# Nanobody edits against a TetR/AcrR family regulator

The target is a TetR/AcrR family transcriptional regulator from Rhodobacterales.

Target sequence: MKSVVPDPLSAEDADPRRAAILTAATEVFARYGFKRTSMEDIASAAGLSRTALYQYYRSKQDIFRSLVGWYFGQVVTRVETALEPGLPPERALAAAFAAKLGPEMRLLLDSPHGEELMDGGFDAASDLVAEGERRVATLLEQWLLNEAGAGRITLPDDDAAALAAMMVAALHGLKMTPGIGYDPLLASMGRLAALFGRGLRP

Starting nanobody, numbered sequentially: QVQLVESGGGMVQPGGSLRLSCAASGFTFRLYIMSWVRRAPGKGPEWVSTIFPSGDIKNYADSVKGRFTISRDNAKNTLYLQMNSLKPEDTALYYCAATLIFDPERHWGQGTQVTVSS

Folding the sequences together gives this model.
Amino acid sequence: MKSVVPDPLSAEDADPRRAAILTAATEVFARYGFKRTSMEDIASAAGLSRTALYQYYRSKQDIFRSLVGWYFGQVVTRVETALEPGLPPERALAAAFAAKLGPEMRLLLDSPHGEELMDGGFDAASDLVAEGERRVATLLEQWLLNEAGAGRITLPDDDAAALAAMMVAALHGLKMTPGIGYDPLLASMGRLAALFGRGLRP
Amino acid sequence: QVQLVESGGGMVQPGGSLRLSCAASGFTFRLYIMSWVRRAPGKGPEWVSTIFPSGDIKNYADSVKGRFTISRDNAKNTLYLQMNSLKPEDTALYYCAATLIFDPERHWGQGTQVTVSS
Repeated sequence: MKSVVPDPLSAEDADPRRAAILTAATEVFARYGFKRTSMEDIASAAGLSRTALYQYYRSKQDIFRSLVGWYFGQVVTRVETALEPGLPPERALAAAFAAKLGPEMRLLLDSPHGEELMDGGFDAASDLVAEGERRVATLLEQWLLNEAGAGRITLPDDDAAALAAMMVAALHGLKMTPGIGYDPLLASMGRLAALFGRGLRP
Repeated sequence: QVQLVESGGGMVQPGGSLRLSCAASGFTFRLYIMSWVRRAPGKGPEWVSTIFPSGDIKNYADSVKGRFTISRDNAKNTLYLQMNSLKPEDTALYYCAATLIFDPERHWGQGTQVTVSS
């Protein structure tokens, strides 16, 4: 399966200036919300003039899209690494689900407006979110097919694609829990991984 | 060359207070997210608190909420942790850390020991 996600999810190199801008923007978005944030607010927080900021990003929408693209790029890489062949299914899924959440979300979920940012700001990057979720589902499907083909798991109904999609949907549902913090979310993802993993035992 | 140097650790009785400091150099401190992480004997690292560059957004682990206060002085490139109502469970090596969001590279200090015992 070839990736259809363009450059936004494949950050080329670490760029300290872009990382600093993205860090400043995250704080400003968490503080004021996406809708009320201006480019001037972000420039001020990053210690840049508006002119200098505009050399990197055209709008706050572009900045937010870069945050989402960067986040899902990291998610895809971490999930791929976590899904090792031959691990007990509970362990592989727990690692993959934890990798999908990522440590970056602690800063957002536990901040005063992080939950609002997760809900209200995704319109600006909904295509990147959808593509990131599709890539994660593809990784899970490929792992399920490989493990079933090797006889290490048993697939319900021989439909790896449907099961992978169900896993991604279940993780999404957990993240939509009102008022959930990072540690309870991570714990719930681990419990979900254990349930799915037990259902996959030969 | 990035440097983070913690200080202010020591031995204190239960119920006591300590104030940790972390002096930063070699990077633009005011642009970084700063954190305190601790490692108790025989345990892995435990996140304690995080503060955003402006100092306005702060978060704490449930185990320290209400007892610890994180702060920063961007003019002095210094991070602080005020620890009140200390418990034996707070005994650990305390590190400060600096990062930018989504940057895989994290900078660490050497740690300062806090020991809470009678």

All structures and binding effects here are computed predictions, not experimental measurements.

## Step 1: L100N and I101F

Q: In the binder's CDR3, L100 rests on target A19, A20 and T23, while I101 contacts target L22, T23 and T26 and makes a backbone hydrogen bond to T23. What do L100N and I101F do together?

A: They are predicted to diminish binding greatly, so the starting design remains the current lead. No reliable binding pose emerges. A polar amide may suit the alanine patch poorly, or the ring may crowd the helix, but the effects cannot be separated.

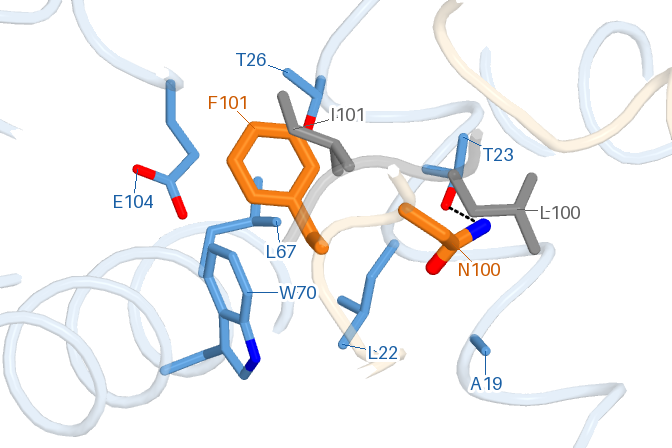
L100N and I101F near target A19, T23 and W70, with old side chains gray, new ones orange and target residues blue. Here and below, any dashes link polar atoms that lie close in one sampled model; the description keeps to bonds found in a majority of the models.

## Step 2: G55S

Q: Binder G55, in CDR2, only grazes target E27. How does G55S fare?

A: The modelled interaction gets much weaker, and the binder cannot be placed with confidence. So slight a contact does not explain this; the loop may need a backbone shape that glycine adopts more easily.

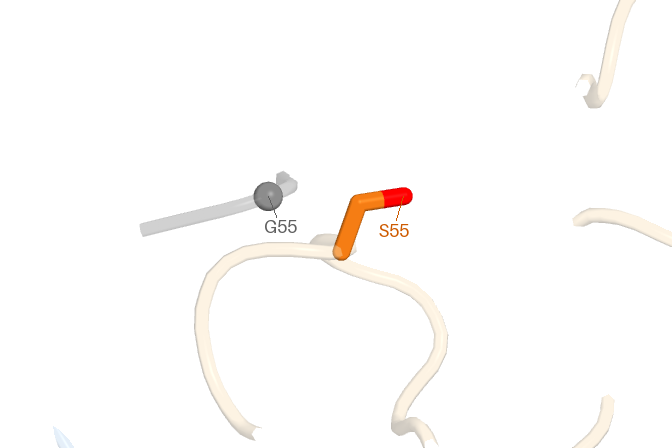
G55S, with no target residue close enough to be drawn.

## Step 3: I57A and L100I

Q: Binder I57, in CDR2, lies against target A30, R31 and S111, and binder L100 covers target A19, A20 and T23. What follows from I57A with L100I?

A: Predicted binding diminishes sharply, leaving no dependable pose. Alanine probably gives up packing, and isoleucine branches closer to the backbone than leucine does. Either edit could be responsible.

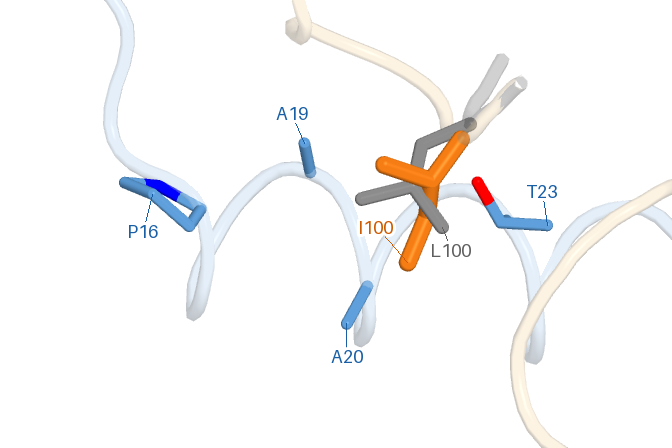
L100I overlaid on the earlier design's pose, beside target P16, A19, A20 and T23.

## Step 4: P53H

Q: Binder P53, in CDR2, sits against target T23. What does P53H do?

A: It makes the modelled interaction far weaker, and its contacts are uncertain. Proline may hold the loop in shape while fitting a space too small for histidine.

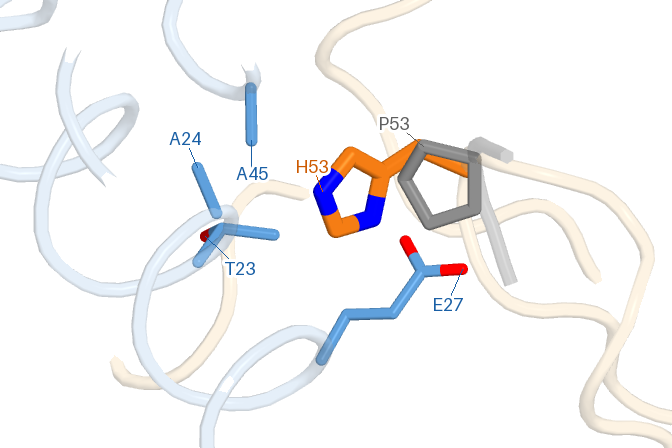
P53H beside target T23, A24, E27 and A45.

## Step 5: L31K and S54L

Q: Binder L31, in CDR1, touches target A46, and binder S54, in CDR2, hydrogen-bonds to target E27 through both backbone and side chain. How do L31K and S54L affect the design?

A: The pair is predicted to diminish binding severely, and no convincing complex forms. Leucine lacks serine's hydrogen-bonding hydroxyl, which is a plausible cost, though the lysine may also contribute.

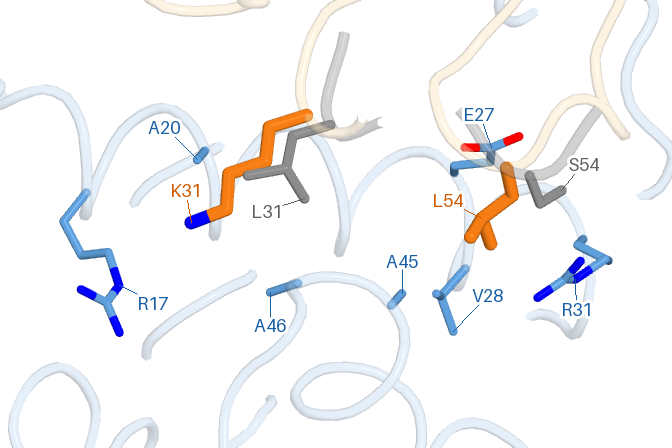
L31K and S54L with target A20, E27, R31 and A46.

## Step 6: D56V

Q: Binder D56, in CDR2, lies against target R31 and forms a salt bridge with it. What is the effect of D56V?

A: The modelled interaction gets stronger, and this variant becomes the current lead. Valine loses the salt bridge but still contacts R31. Packing along the arginine's hydrocarbon stem may matter more than pairing charges, which carries a cost in shedding water.

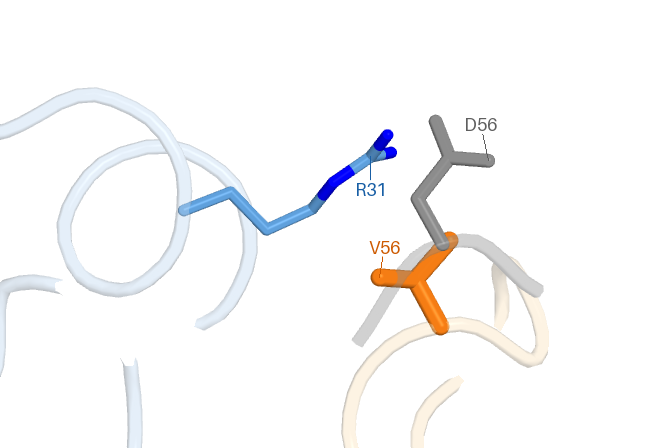
D56V next to target R31.

## Step 7: K58F

Q: Binder K58, in CDR2, just brushes target L107. What comes of K58F?

A: Predicted binding is about the same, and the edit is not kept. The ring also hardly reaches L107, so the added hydrophobic surface probably goes unused.

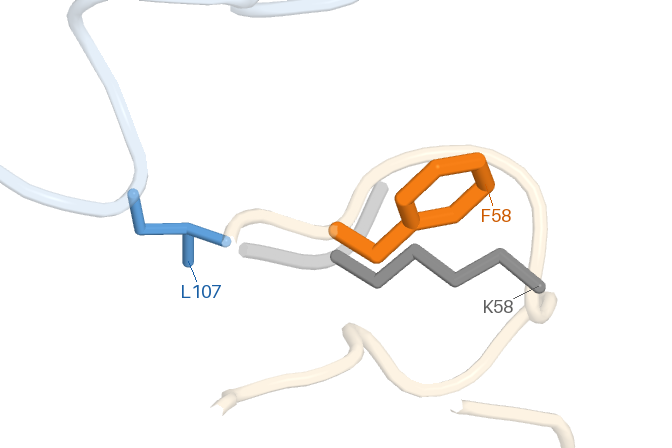
K58F near target L107.

## Step 8: S54R

Q: Binder S54 offers target E27 both backbone and side-chain hydrogen bonds. How does S54R compare?

A: The modelled interaction gets weaker, so serine stays. Arginine keeps the backbone bond and contacts target E27 and A45, while binder G55 and V56 gain backbone bonds to E27. However, the side-chain bond disappears, a positive charge lands near target R31, and binder I57 loses contact with R31. These costs apparently outweigh the gains.

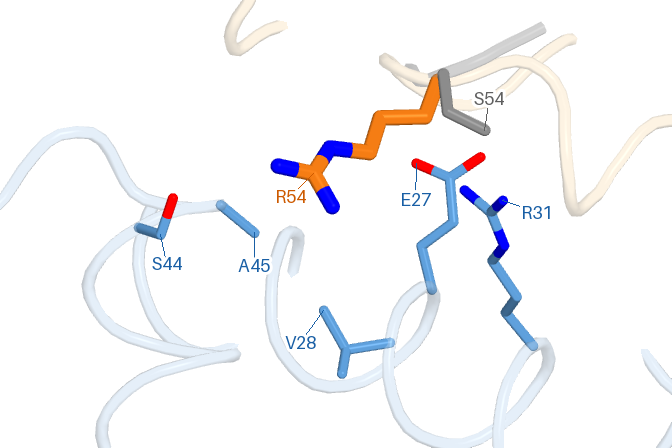
S54R among target E27, V28, R31, S44 and A45.

## Step 9: I33R

Q: Binder I33, in CDR1, leans on target T23. What happens with I33R?

A: It is predicted to diminish binding greatly, with no trustworthy pose. A long, charged side chain is probably hard to accommodate where a compact hydrophobic one meets the helix.

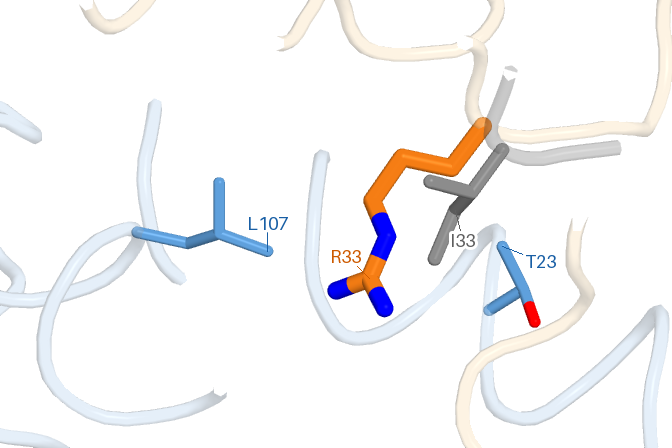
I33R with target T23 and L107.

## Step 10: F52Y and G55R

Q: In CDR2, binder F52 contacts target T26, E27 and L107, while binder G55 skims E27. What do F52Y and G55R bring?

A: The modelled interaction becomes far weaker, and the binder's placement is unresolved. Losing glycine could be enough, as step 2 suggests, so the effect of tyrosine alone remains unknown.

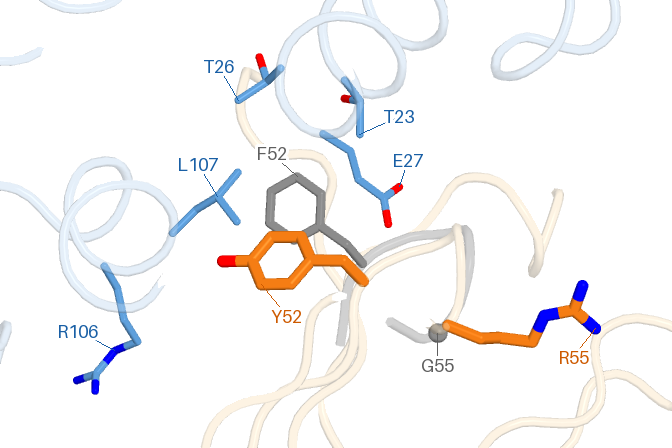
F52Y and G55R near target T23, T26, E27, R106 and L107.

## Step 11: V56W and I101E

Q: In the current lead, binder V56 touches target R31, while binder I101 contacts target T23 and W70 and keeps its backbone bond to T23. How do V56W and I101E fare?

A: Together they are predicted to diminish binding steeply. Tryptophan spreads over target A30, R31, S111 and P112 and adds a backbone bond to E27. Glutamate retains the T23 bond and W70 contact and hydrogen-bonds to target T26. Elsewhere, binder F102 gains target L67, but binder I57, N59 and L100 lose target R31, D110 and T23, respectively. Burying a charge or displacing neighbors with a bulky ring could each explain the result.

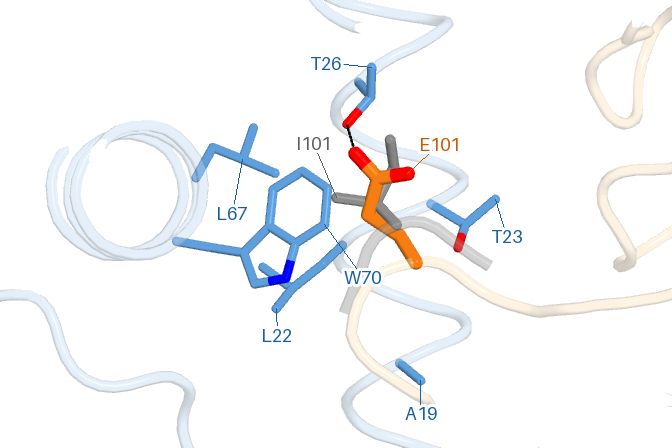
I101E among target L22, T23, T26, L67 and W70.

## Step 12: I101V

Q: Binder I101 spans target T23 and W70. What does shortening it through I101V do?

A: The modelled interaction is essentially unchanged, and the current lead stands. Valine keeps the packing and backbone bond at T23 but no longer reaches W70, suggesting that isoleucine's contact there adds little.

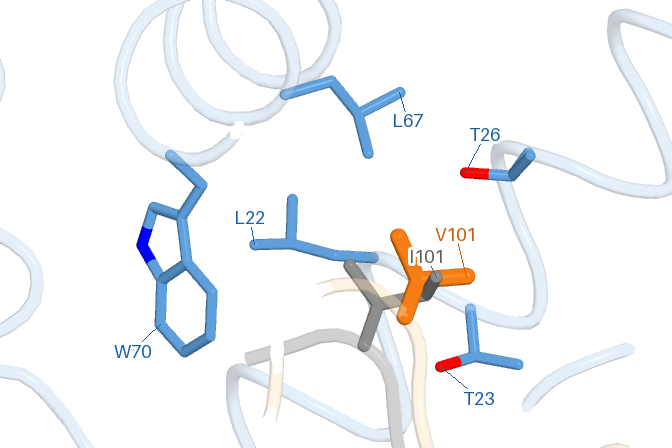
I101V beside target L22, T23, T26, L67 and W70.

## Step 13: I101L and F102G

Q: Binder I101 meets target T23 and W70, and its CDR3 neighbor F102 now touches target E12, R18, A19, L22 and W70. What results from I101L with F102G?

A: The pair is predicted to boost binding, and both edits join D56V in the current lead. Leucine keeps the backbone bond and contacts target T23, T26, L67 and W70. Glycine makes only glancing contact, while binder L100 gains target P16. Removing the ring may let leucine and the loop settle more snugly, though neither edit is tested alone.

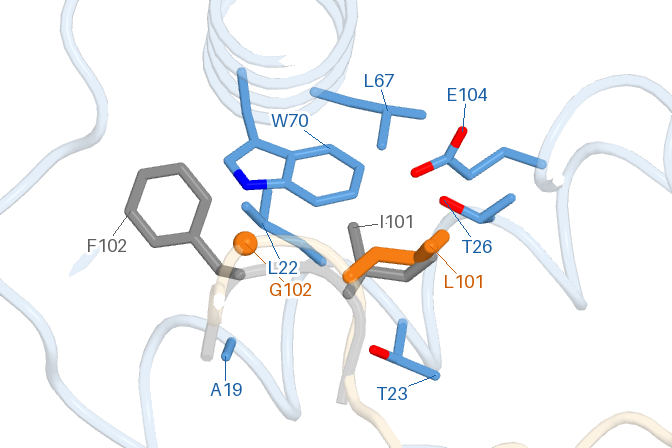
I101L and F102G with target L22, T23, T26, L67 and W70.

## Step 14: L31N

Q: Binder L31 now rests on target A20 and A46. How does L31N compare?

A: Predicted binding holds roughly steady, and leucine stays. Asparagine touches only A20, and binder S54 loses a hydrogen bond to target R31. Those lost contacts appear to contribute little.

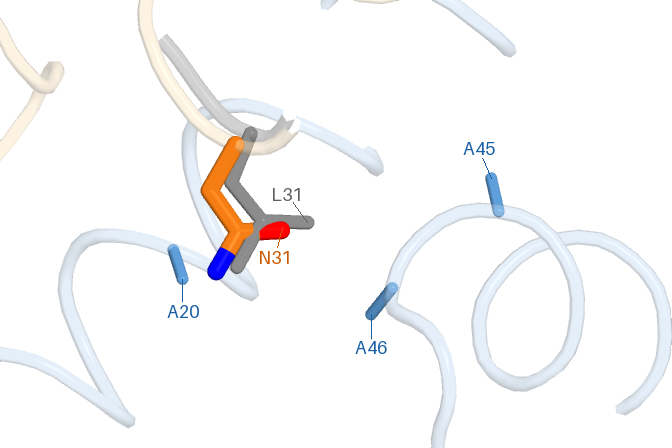
L31N near target A20, A45 and A46.

## Step 15: T50A

Q: Binder T50, in CDR2, sits against target L107. What is the effect of T50A?

A: The modelled interaction gets stronger, and T50A enters the current lead. Alanine still contacts L107, and binder I33 now reaches it too. A smaller side chain without a hydroxyl may let this leucine nestle closer.

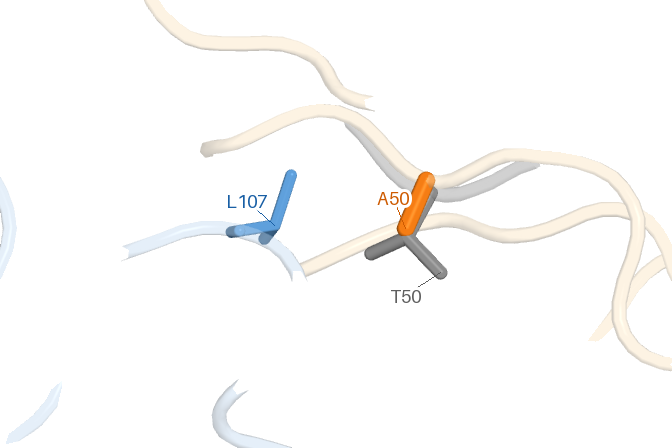
T50A next to target L107.

## Step 16: F52R

Q: Binder F52 now lies across target T26, E27, L107 and L108. What follows from F52R?

A: Predicted binding diminishes drastically, and no credible pose is found. Although arginine could in principle pair with E27, it probably cannot replace the ring's hydrophobic packing against the leucines.

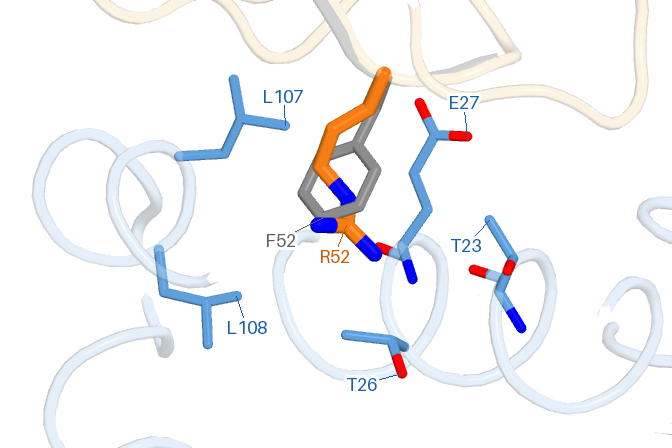
F52R overlaid on the earlier design's pose, with target T23, T26, E27, L107 and L108.

## Step 17: V56K

Q: Binder V56 rests against target R31. What does V56K do?

A: The modelled interaction stays about as strong, and valine is retained. Lysine still contacts R31 despite the nearby like charge. Its flexible stem may supply similar packing, consistent with the salt bridge being dispensable in step 6.

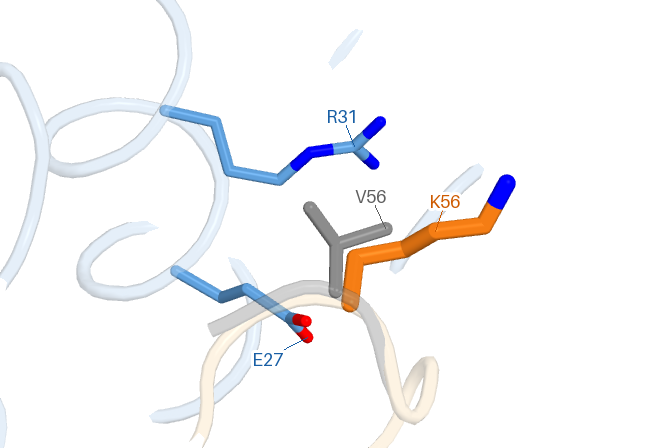
V56K beside target E27 and R31.

## What this target wants from a binder

The best design overall carries T50A, D56V, I101L and F102G. Its complex is confidently modelled, and its predicted binding is much stronger than that of the starting design.

Final sequence: QVQLVESGGGMVQPGGSLRLSCAASGFTFRLYIMSWVRRAPGKGPEWVSAIFPSGVIKNYADSVKGRFTISRDNAKNTLYLQMNSLKPEDTALYYCAATLLGDPERHWGQGTQVTVSS

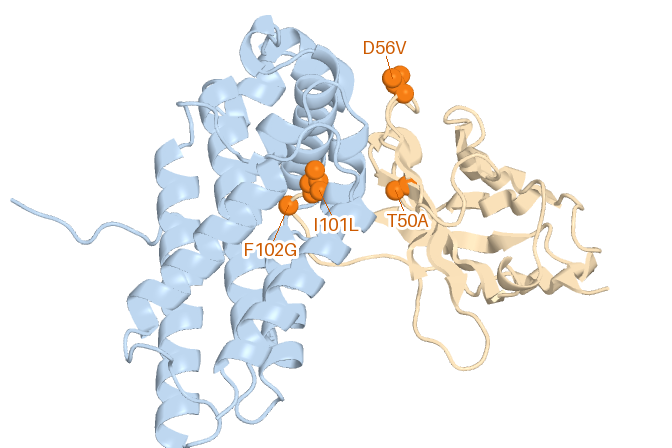
The final complex, with the target pale blue, the binder pale orange and side chains that differ from the start as orange spheres.

The predictions favor a largely hydrophobic grip on the target helix around T23 and the patch around L107. On the binder, that means aromatic F52, aliphatic I33 and a small alanine at position 50. In CDR3 they favor L100 against target A19 and A20, and L101, paired with G102, reaching toward target L67 and W70.

In CDR2, the models prefer P53 and G55, probably for loop shape, and small, polar S54 for hydrogen bonding to target E27. Binder position 56 does better with valine than aspartate and tolerates lysine. The case for binder I57 and L100 is less certain because they change only in paired edits, while positions 31 and 58 accept the single edits tried.

The predictions argue against arginine at binder positions 33, 52 and 54, against replacing P53 or G55, and against combining a bulky ring at 56 with a negative charge at 101.